How can a small helical protein hold a surface where oily side chains lie among exposed backbone groups and charged arginines? It has to cover the nonpolar parts without leaving buried polar atoms short of partners. That is the problem posed by this site on a CheW-like domain-containing protein from an Acidobacteriota bacterium. All structures and outcomes here are computed predictions, untested by experiment.

Target: MNTAHLLFPQADFFLSLPADRIQRIQEAGSVVPFPGAGGAVRGLSVCGGRSRIVLNLPGLLPPGAAGSDMILADGPPLWVLLEGEADGLVLEIQAPLSFSTPVAKAPRPTGTMVICDRGERHSAGVAGLISTRRLLVSFRRTAGSLTAIPASGGTR

Starting binder, a 93-residue minibinder: MERKFLVFQEVIRQFLQRFYRKNKKKLKKFSEKEKEKLRKRLLKLGGEALQLFPKYFLPEDDMSEEEKKEKKRLSKETWKVVQKYINDFVDSL

A model of the two together, with the target as the first chain:
Amino acid sequence: MNTAHLLFPQADFFLSLPADRIQRIQEAGSVVPFPGAGGAVRGLSVCGGRSRIVLNLPGLLPPGAAGSDMILADGPPLWVLLEGEADGLVLEIQAPLSFSTPVAKAPRPTGTMVICDRGERHSAGVAGLISTRRLLVSFRRTAGSLTAIPASGGTR
Amino acid sequence: MERKFLVFQEVIRQFLQRFYRKNKKKLKKFSEKEKEKLRKRLLKLGGEALQLFPKYFLPEDDMSEEEKKEKKRLSKETWKVVQKYINDFVDSL
Repeated sequence: MNTAHLLFPQADFFLSLPADRIQRIQEAGSVVPFPGAGGAVRGLSVCGGRSRIVLNLPGLLPPGAAGSDMILADGPPLWVLLEGEADGLVLEIQAPLSFSTPVAKAPRPTGTMVICDRGERHSAGVAGLISTRRLLVSFRRTAGSLTAIPASGGTR
Repeated sequence: MERKFLVFQEVIRQFLQRFYRKNKKKLKKFSEKEKEKLRKRLLKLGGEALQLFPKYFLPEDDMSEEEKKEKKRLSKETWKVVQKYINDFVDSL
């Protein structure tokens, strides 16, 4: 019997994350954008009493895996505060969330190898299992493009 | 490398501007004790942010020894700027 993973929708598939890689889950808060980050980094936030970097997960994926169909969300975006070597990072994801135990191996959804170790089948569908190691590699590649200084003052 | 630290400095400046806009009424009423508590909190948060930034945006995996030294120098310079931004912000309340 496998351990339950956090399961959440992405495009026409799911992503999953082992529960031991999660420090906590909370509603999304305020973010100061990092200009020039290529869409993968939302910015800097203070949450859980610490400064953290908030990621826009679709921005770490190729366009096909990032999704183009939007359905009304069931609530505000959620933040998953990561554990371990990624503990300064936050994933912003969409509800609904569930904890689900995979029932079989599966191929990784197309385009997810940049952040996922393997695919797994859940009763709800196929998910890519996120690896925090791959997430960090993808983040570092994407974040290396930070070069712009904003010309104007910051209003949302 | 230097540009990334300048971006970070601007992010801190924007954070303080947004913080002021959202809390203006409360901040105008702060006592000197409350201002000092705020200063300490902001300096702690700014220091934490400056520890995070080079960890994630300037990994040392492929850096030469000269690049590592430059990163340390720029971090120290950036910390002075962040402290100045925070102290000026609190002093202007």

Each mutant edits the running best and is compared with it. Edited positions always belong to the binder.

Q: In helix 2, L45 touches target V46, R50 and S51, while Y56 lies among target I53, L89, L136 and F139, hydrogen-bonding to the E85 and G88 backbone. Do L45M and Y56L do anything to binding?

A: Not really; the pair is predicted to be neutral and is dropped. M45 loses target R50, and L56 loses L136 and the hydrogen bonds, suggesting these contacts are dispensable or their loss is offset.

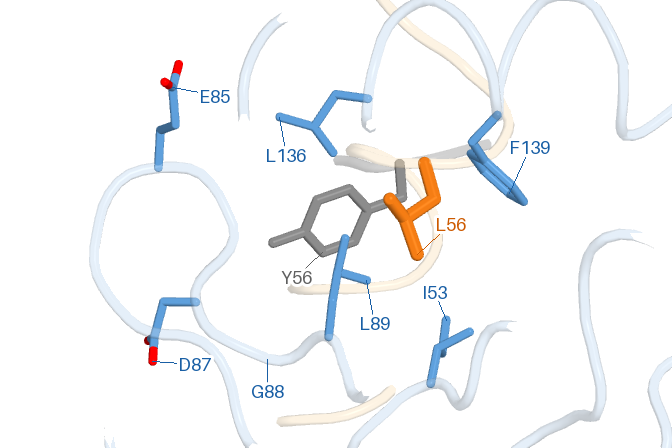
Y56L near target I53, L89, L136 and F139, with the old side chain gray, the new one orange and target residues blue. Here and below, any dashes link polar atoms that lie close in one sampled model; the discussion ignores those that don't recur across predictions.

Q: A49, in helix 2, rests against target L44. Does A49L strengthen the binder's hold?

A: No, predicted binding gets weaker, and the mutant cannot be placed reliably. There is probably little room beyond alanine's methyl group.

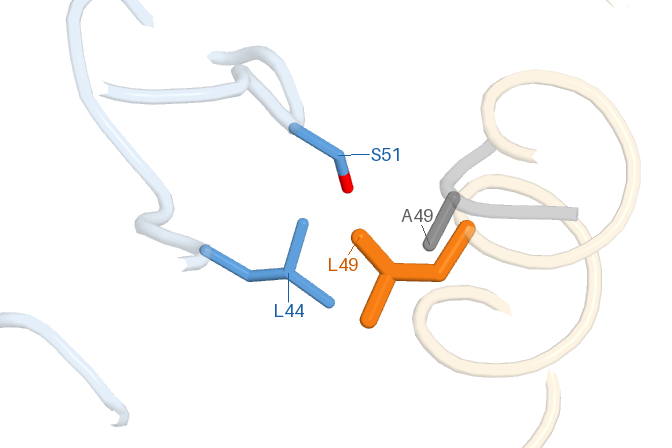
A49L beside target L44 and S51.

Q: L45 and A49 cover target V46 and L44, and the loop residue D61 forms a salt bridge with target R140. Would L45F, A49L and D61N hurt the grip?

A: Yes, they would greatly weaken predicted binding, leaving the pose uncertain. A49L is already unfavorable alone; extra bulk at 45 or the lost charge may add to the cost.

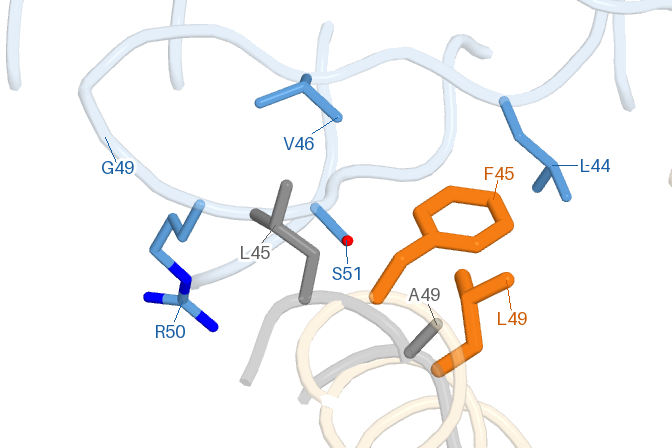
L45F and A49L near target L44, V46, R50 and S51.

Q: E10, in helix 1, touches target P150, while loop residue D62 has no steady partner. Do E10Q and D62E tend to improve or spoil binding?

A: They improve it in the prediction, and this mutant becomes the running best. Q10 only grazes target P35, I149 and P150, and E62 stays unengaged, so the contacts do not explain the gain.

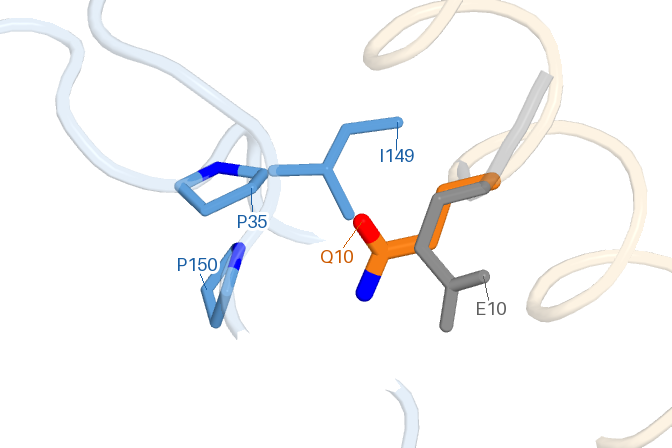
E10Q near target P35, I149 and P150.

Q: I12, in helix 1, brushes target L44, and F53, in helix 2, meets target F34 and L146. Would I12T and F53Y hurt how the binder sticks?

A: Yes, they are predicted to hurt badly, and no dependable pose emerges. Both put hydroxyls in oily surroundings, where either could be costly to bury.

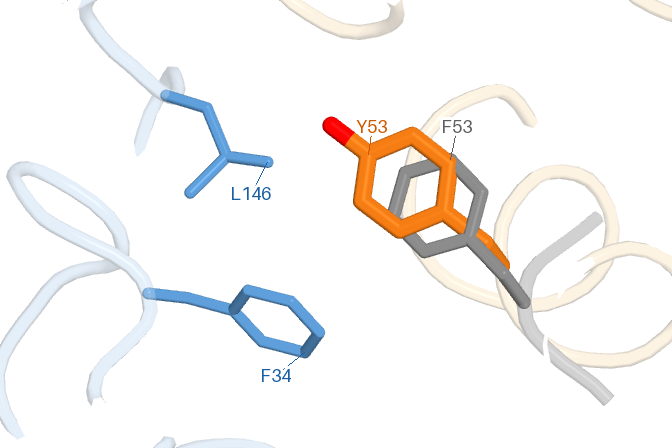
F53Y beside target F34 and L146.

Q: In helix 1, Q14 skims target V32 and P33, and K22 hydrogen-bonds to target S30. In helix 2, F57 nestles among target F34, V41, I53, F139, A143 and L146. Are Q14Y, K22R and F57L an improvement?

A: No, a large predicted regression, with no trustworthy placement. Leucine may fit the ring's pocket poorly, though the other edits could contribute.

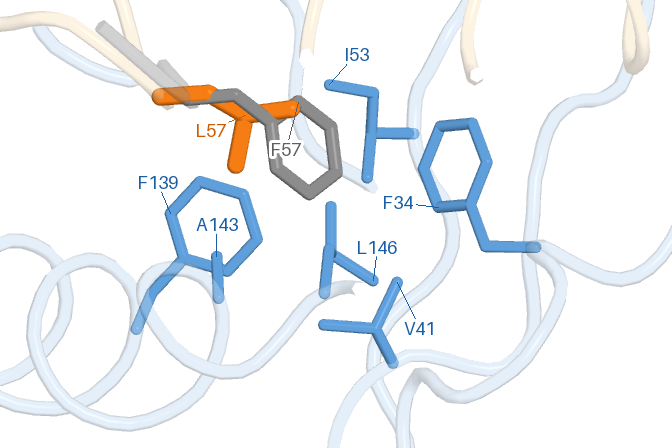
F57L among target F34, V41, I53, F139, A143 and L146.

Q: P59, in the loop after helix 2, leans on target R140. Does P59E do anything to binding?

A: Yes, it weakens predicted binding and leaves the pose unresolved. Although glutamate could pair with arginine, proline's rigid backbone may matter more here.

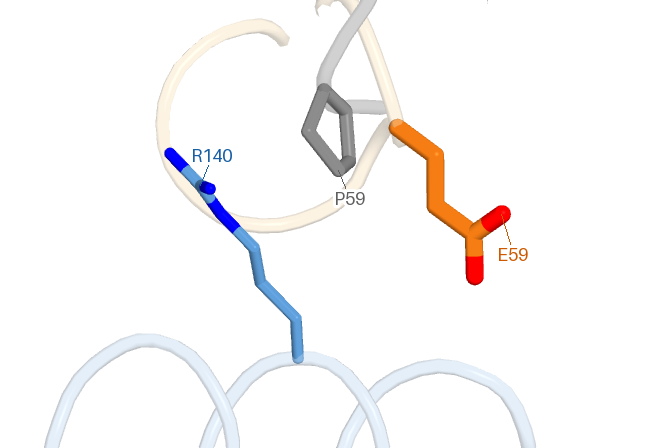
P59E beside target R140.

Q: K55, in helix 2, forms a salt bridge with target D87, and F57 occupies its nonpolar pocket. Do K55N and F57W strengthen the hold?

A: No, predicted binding gets weaker, with the binder's position in doubt. Tryptophan may fit poorly, and asparagine cannot keep the salt bridge; their effects are not separable.

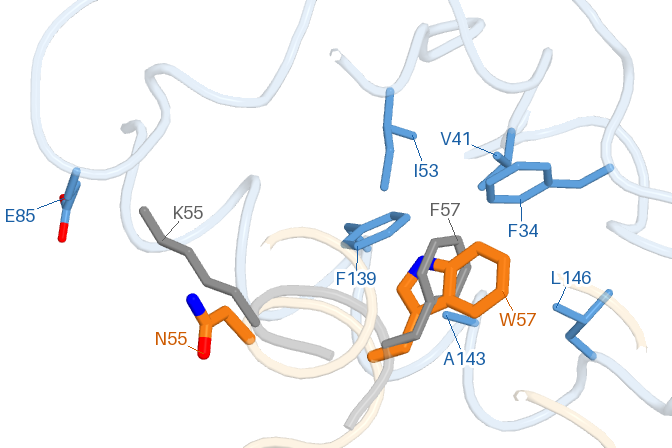
F57W and K55N near target F34, I53, E85 and F139.

Q: F15, in helix 1, covers target V32 and V46, while F57 reaches target F34 and F139. Would F15Y and F57V hurt the grip?

A: Yes, they would weaken modelled binding, and the pose is unreliable. Valine may leave a cavity, or tyrosine may bury an unpaired hydroxyl.

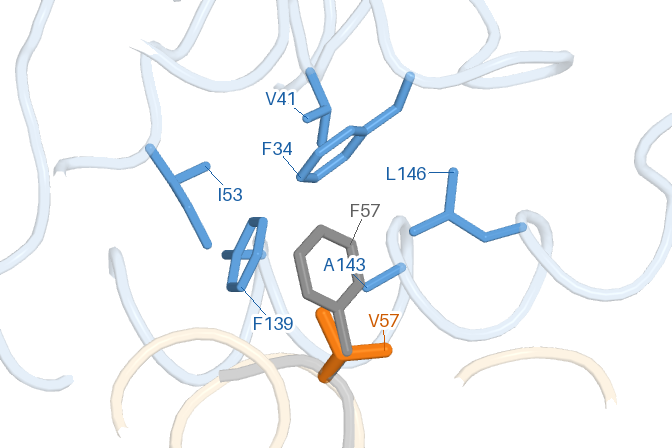
F57V among target F34, V41, I53 and F139.

Q: Y56 combines nonpolar contacts around target L89 with hydrogen bonds to the E85 and G88 backbone. Does Y56F tend to improve or spoil binding?

A: It improves predicted binding and joins the running best. F56 keeps target L89, L136 and F139. Binder E48 gains a hydrogen bond to the target S51 backbone, while binder K55 and D61 lose their salt bridges. Perhaps the hydroxyl's bonds do not repay the cost of removing its water.

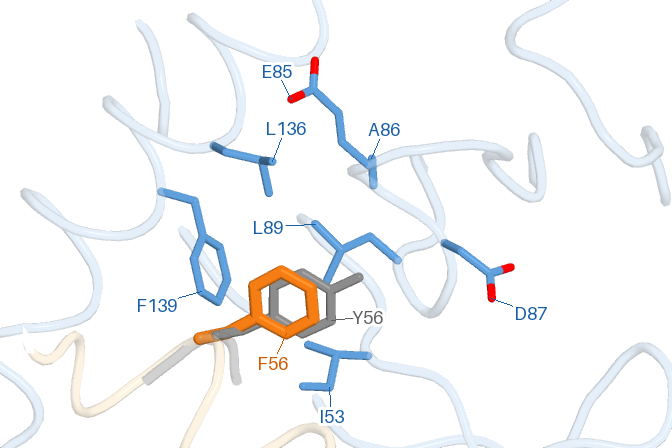
Y56F near target E85, L89, L136 and F139.

Q: A49 abuts target L44, and P59 meets target R140. Would A49T and P59V hurt how the binder sticks?

A: Yes, they are predicted to hurt severely, and no clear pose results. Branched threonine may crowd the contact, and valine may loosen the loop.

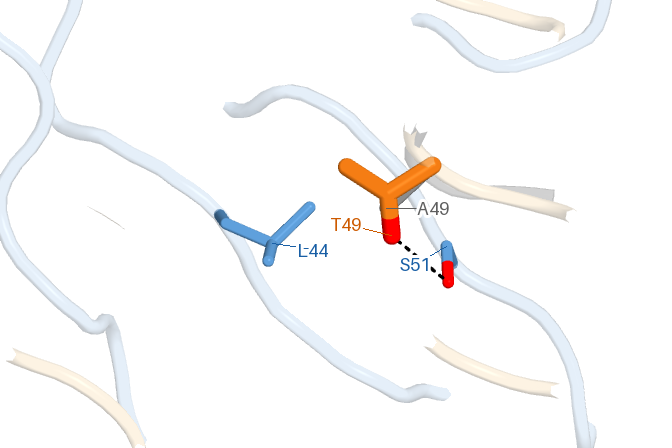
A49T beside target L44 and S51.

Q: Q14 lightly touches target V32, and K44, in helix 2, grazes target G49. Are Q14E and K44R an improvement?

A: Yes, a predicted improvement, and both enter the running best. E14 settles against target V32, R44 hydrogen-bonds to the target G49 backbone, and binder D61 regains its salt bridge. Either edit could be responsible.

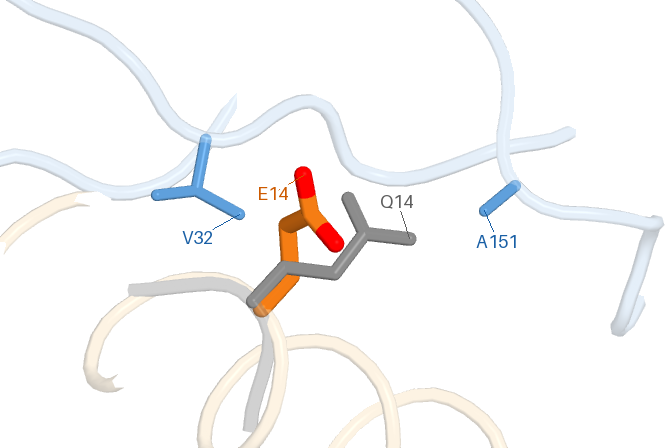
Q14E near target V32 and A151.

Q: In helix 1, R3 lies against target T147, and Q17 has no lasting contact. Do R3M and Q17R do anything to binding?

A: Not really; predicted binding is about the same, and neither is kept. M3 only brushes target T147, R17 finds no partner, and binder L52 loses target I53. These contacts seem to matter little.

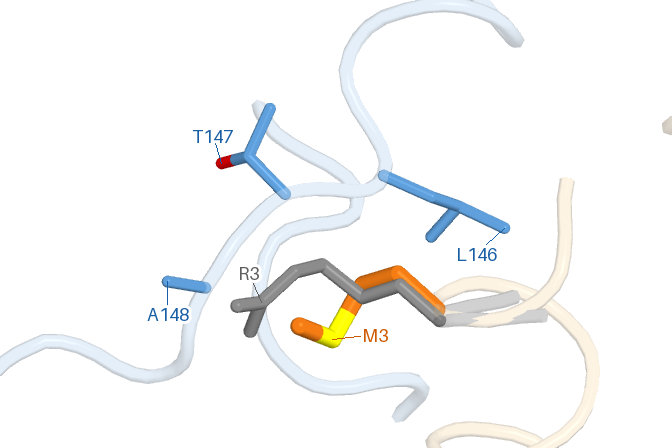
R3M near target L146, T147 and A148.

Q: E14 rests on target V32. Does E14N strengthen the hold?

A: No, predicted binding gets weaker. N14 hardly reaches the valine, suggesting that side-chain length helps, though the lost charge may also count.

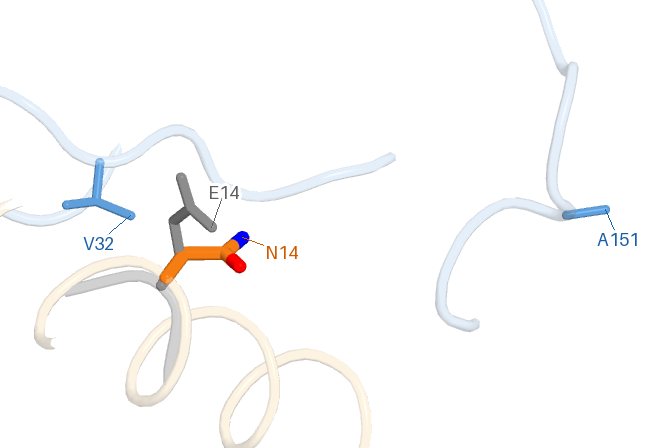
E14N near target V32 and A151.

Q: A49 sits against target L44. Would A49K hurt the grip?

A: Yes, predicted binding falls sharply, with no credible pose. Lysine probably overfills the space, as leucine seems to, and also brings charge to an oily contact.

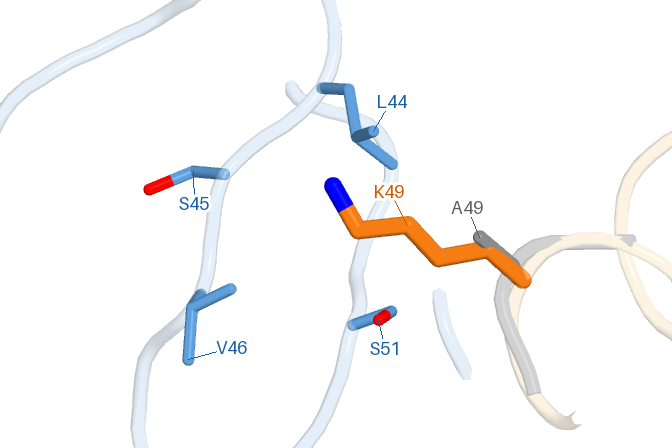
A49K laid onto the earlier design's pose, near target L44, S45, V46 and S51.

Q: Q10 skims target A151, and F56 contacts target L89, L136 and F139. Do the reversions Q10E and F56Y tend to improve or spoil binding?

A: They spoil predicted binding by a wide margin. E10 has no steady contact, while Y56 recovers its hydrogen bonds to the target backbone. This fits the earlier preference for phenylalanine, though Q10E may share the cost.

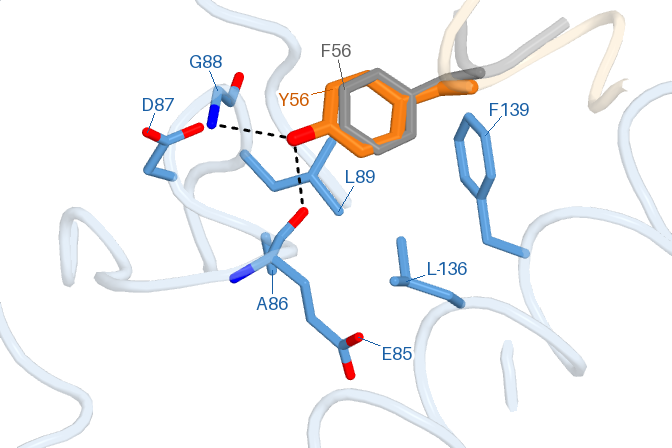
F56Y near target E85, G88, L89, L136 and F139.

Q: In helix 1, V7 touches target P35 and R18 hydrogen-bonds to the target V31 backbone. In helix 2, L52 lies over target R52, I53 and G88. Would V7P, R18K and L52D hurt how the binder sticks?

A: Yes, they are predicted to hurt greatly, and the placement is uncertain. Proline could disrupt the helix, lysine could miss the hydrogen bond, and aspartate could bury a charge.

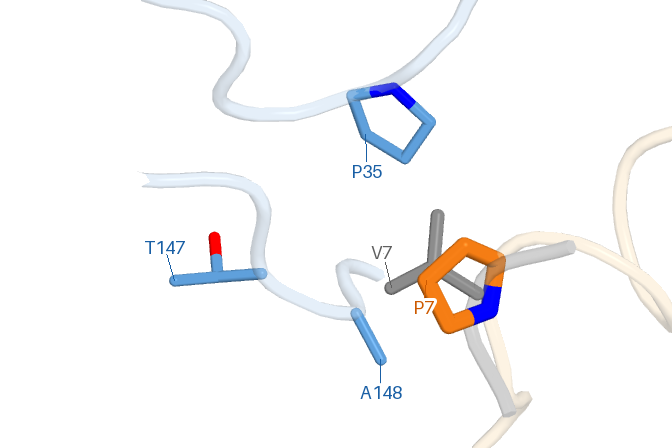
V7P laid onto the earlier design's pose, near target P35, T147 and A148.

Q: K33, G46 and P54, all in helix 2, make no steady target contact. Are K33E, G46M and P54M an improvement?

A: Yes, a predicted improvement, and all are kept. Only M46 reaches the target, grazing V46 and S51, while binder K4 and L52 pick up target G144 and S51 respectively. Replacing glycine and proline may steady the helix, but no edit is isolated.

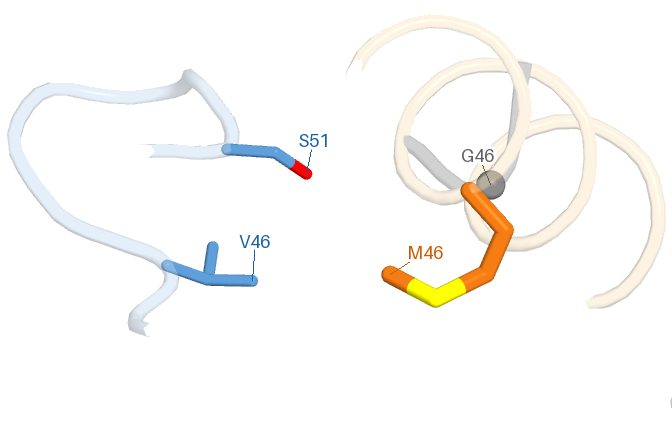
G46M near target V46 and S51.

This last mutant is the best overall, predicted to bind far better than the start, with a confidently modelled interface. It carries E10Q, Q14E, K33E, K44R, G46M, P54M, Y56F and D62E.

Final binder: MERKFLVFQQVIREFLQRFYRKNKKKLKKFSEEEKEKLRKRLLRLMGEALQLFMKFFLPEDEMSEEEKKEKKRLSKETWKVVQKYINDFVDSL

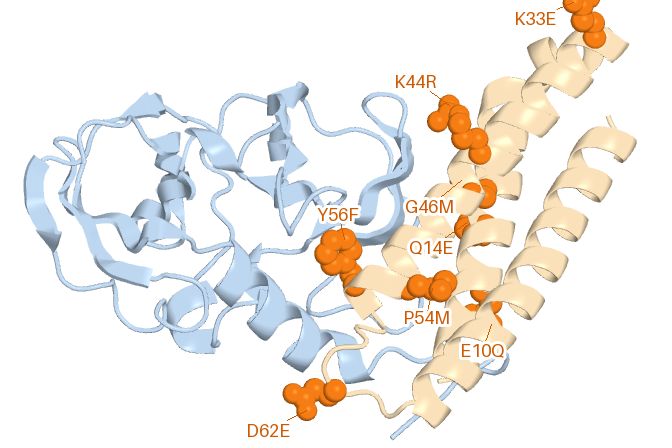
The final complex, with the target pale blue, the binder pale orange and side chains that differ from the start as orange spheres.

For this target, the predictions favor a nonpolar center carried by binder V7, V11, F15, L45, L52, F53, F56 and F57. Position 56 prefers phenylalanine to tyrosine against target L89, L136 and F139. Phenylalanine also looks safest at 15, 53 and 57, although those were only changed alongside other positions. Position 49 needs to stay small against target L44, position 59 favors proline over glutamate, and position 14 favors glutamate over the shorter asparagine.

Around that center, the best model has binder R18, R44 and E48 hydrogen-bonding to the target backbone at V31, G49 and S51, and binder D61 pairing with target R140. The predictions argue against bulk at 49 and, more tentatively, against hydroxyls or charges in the oily center and glycine or proline within the helices.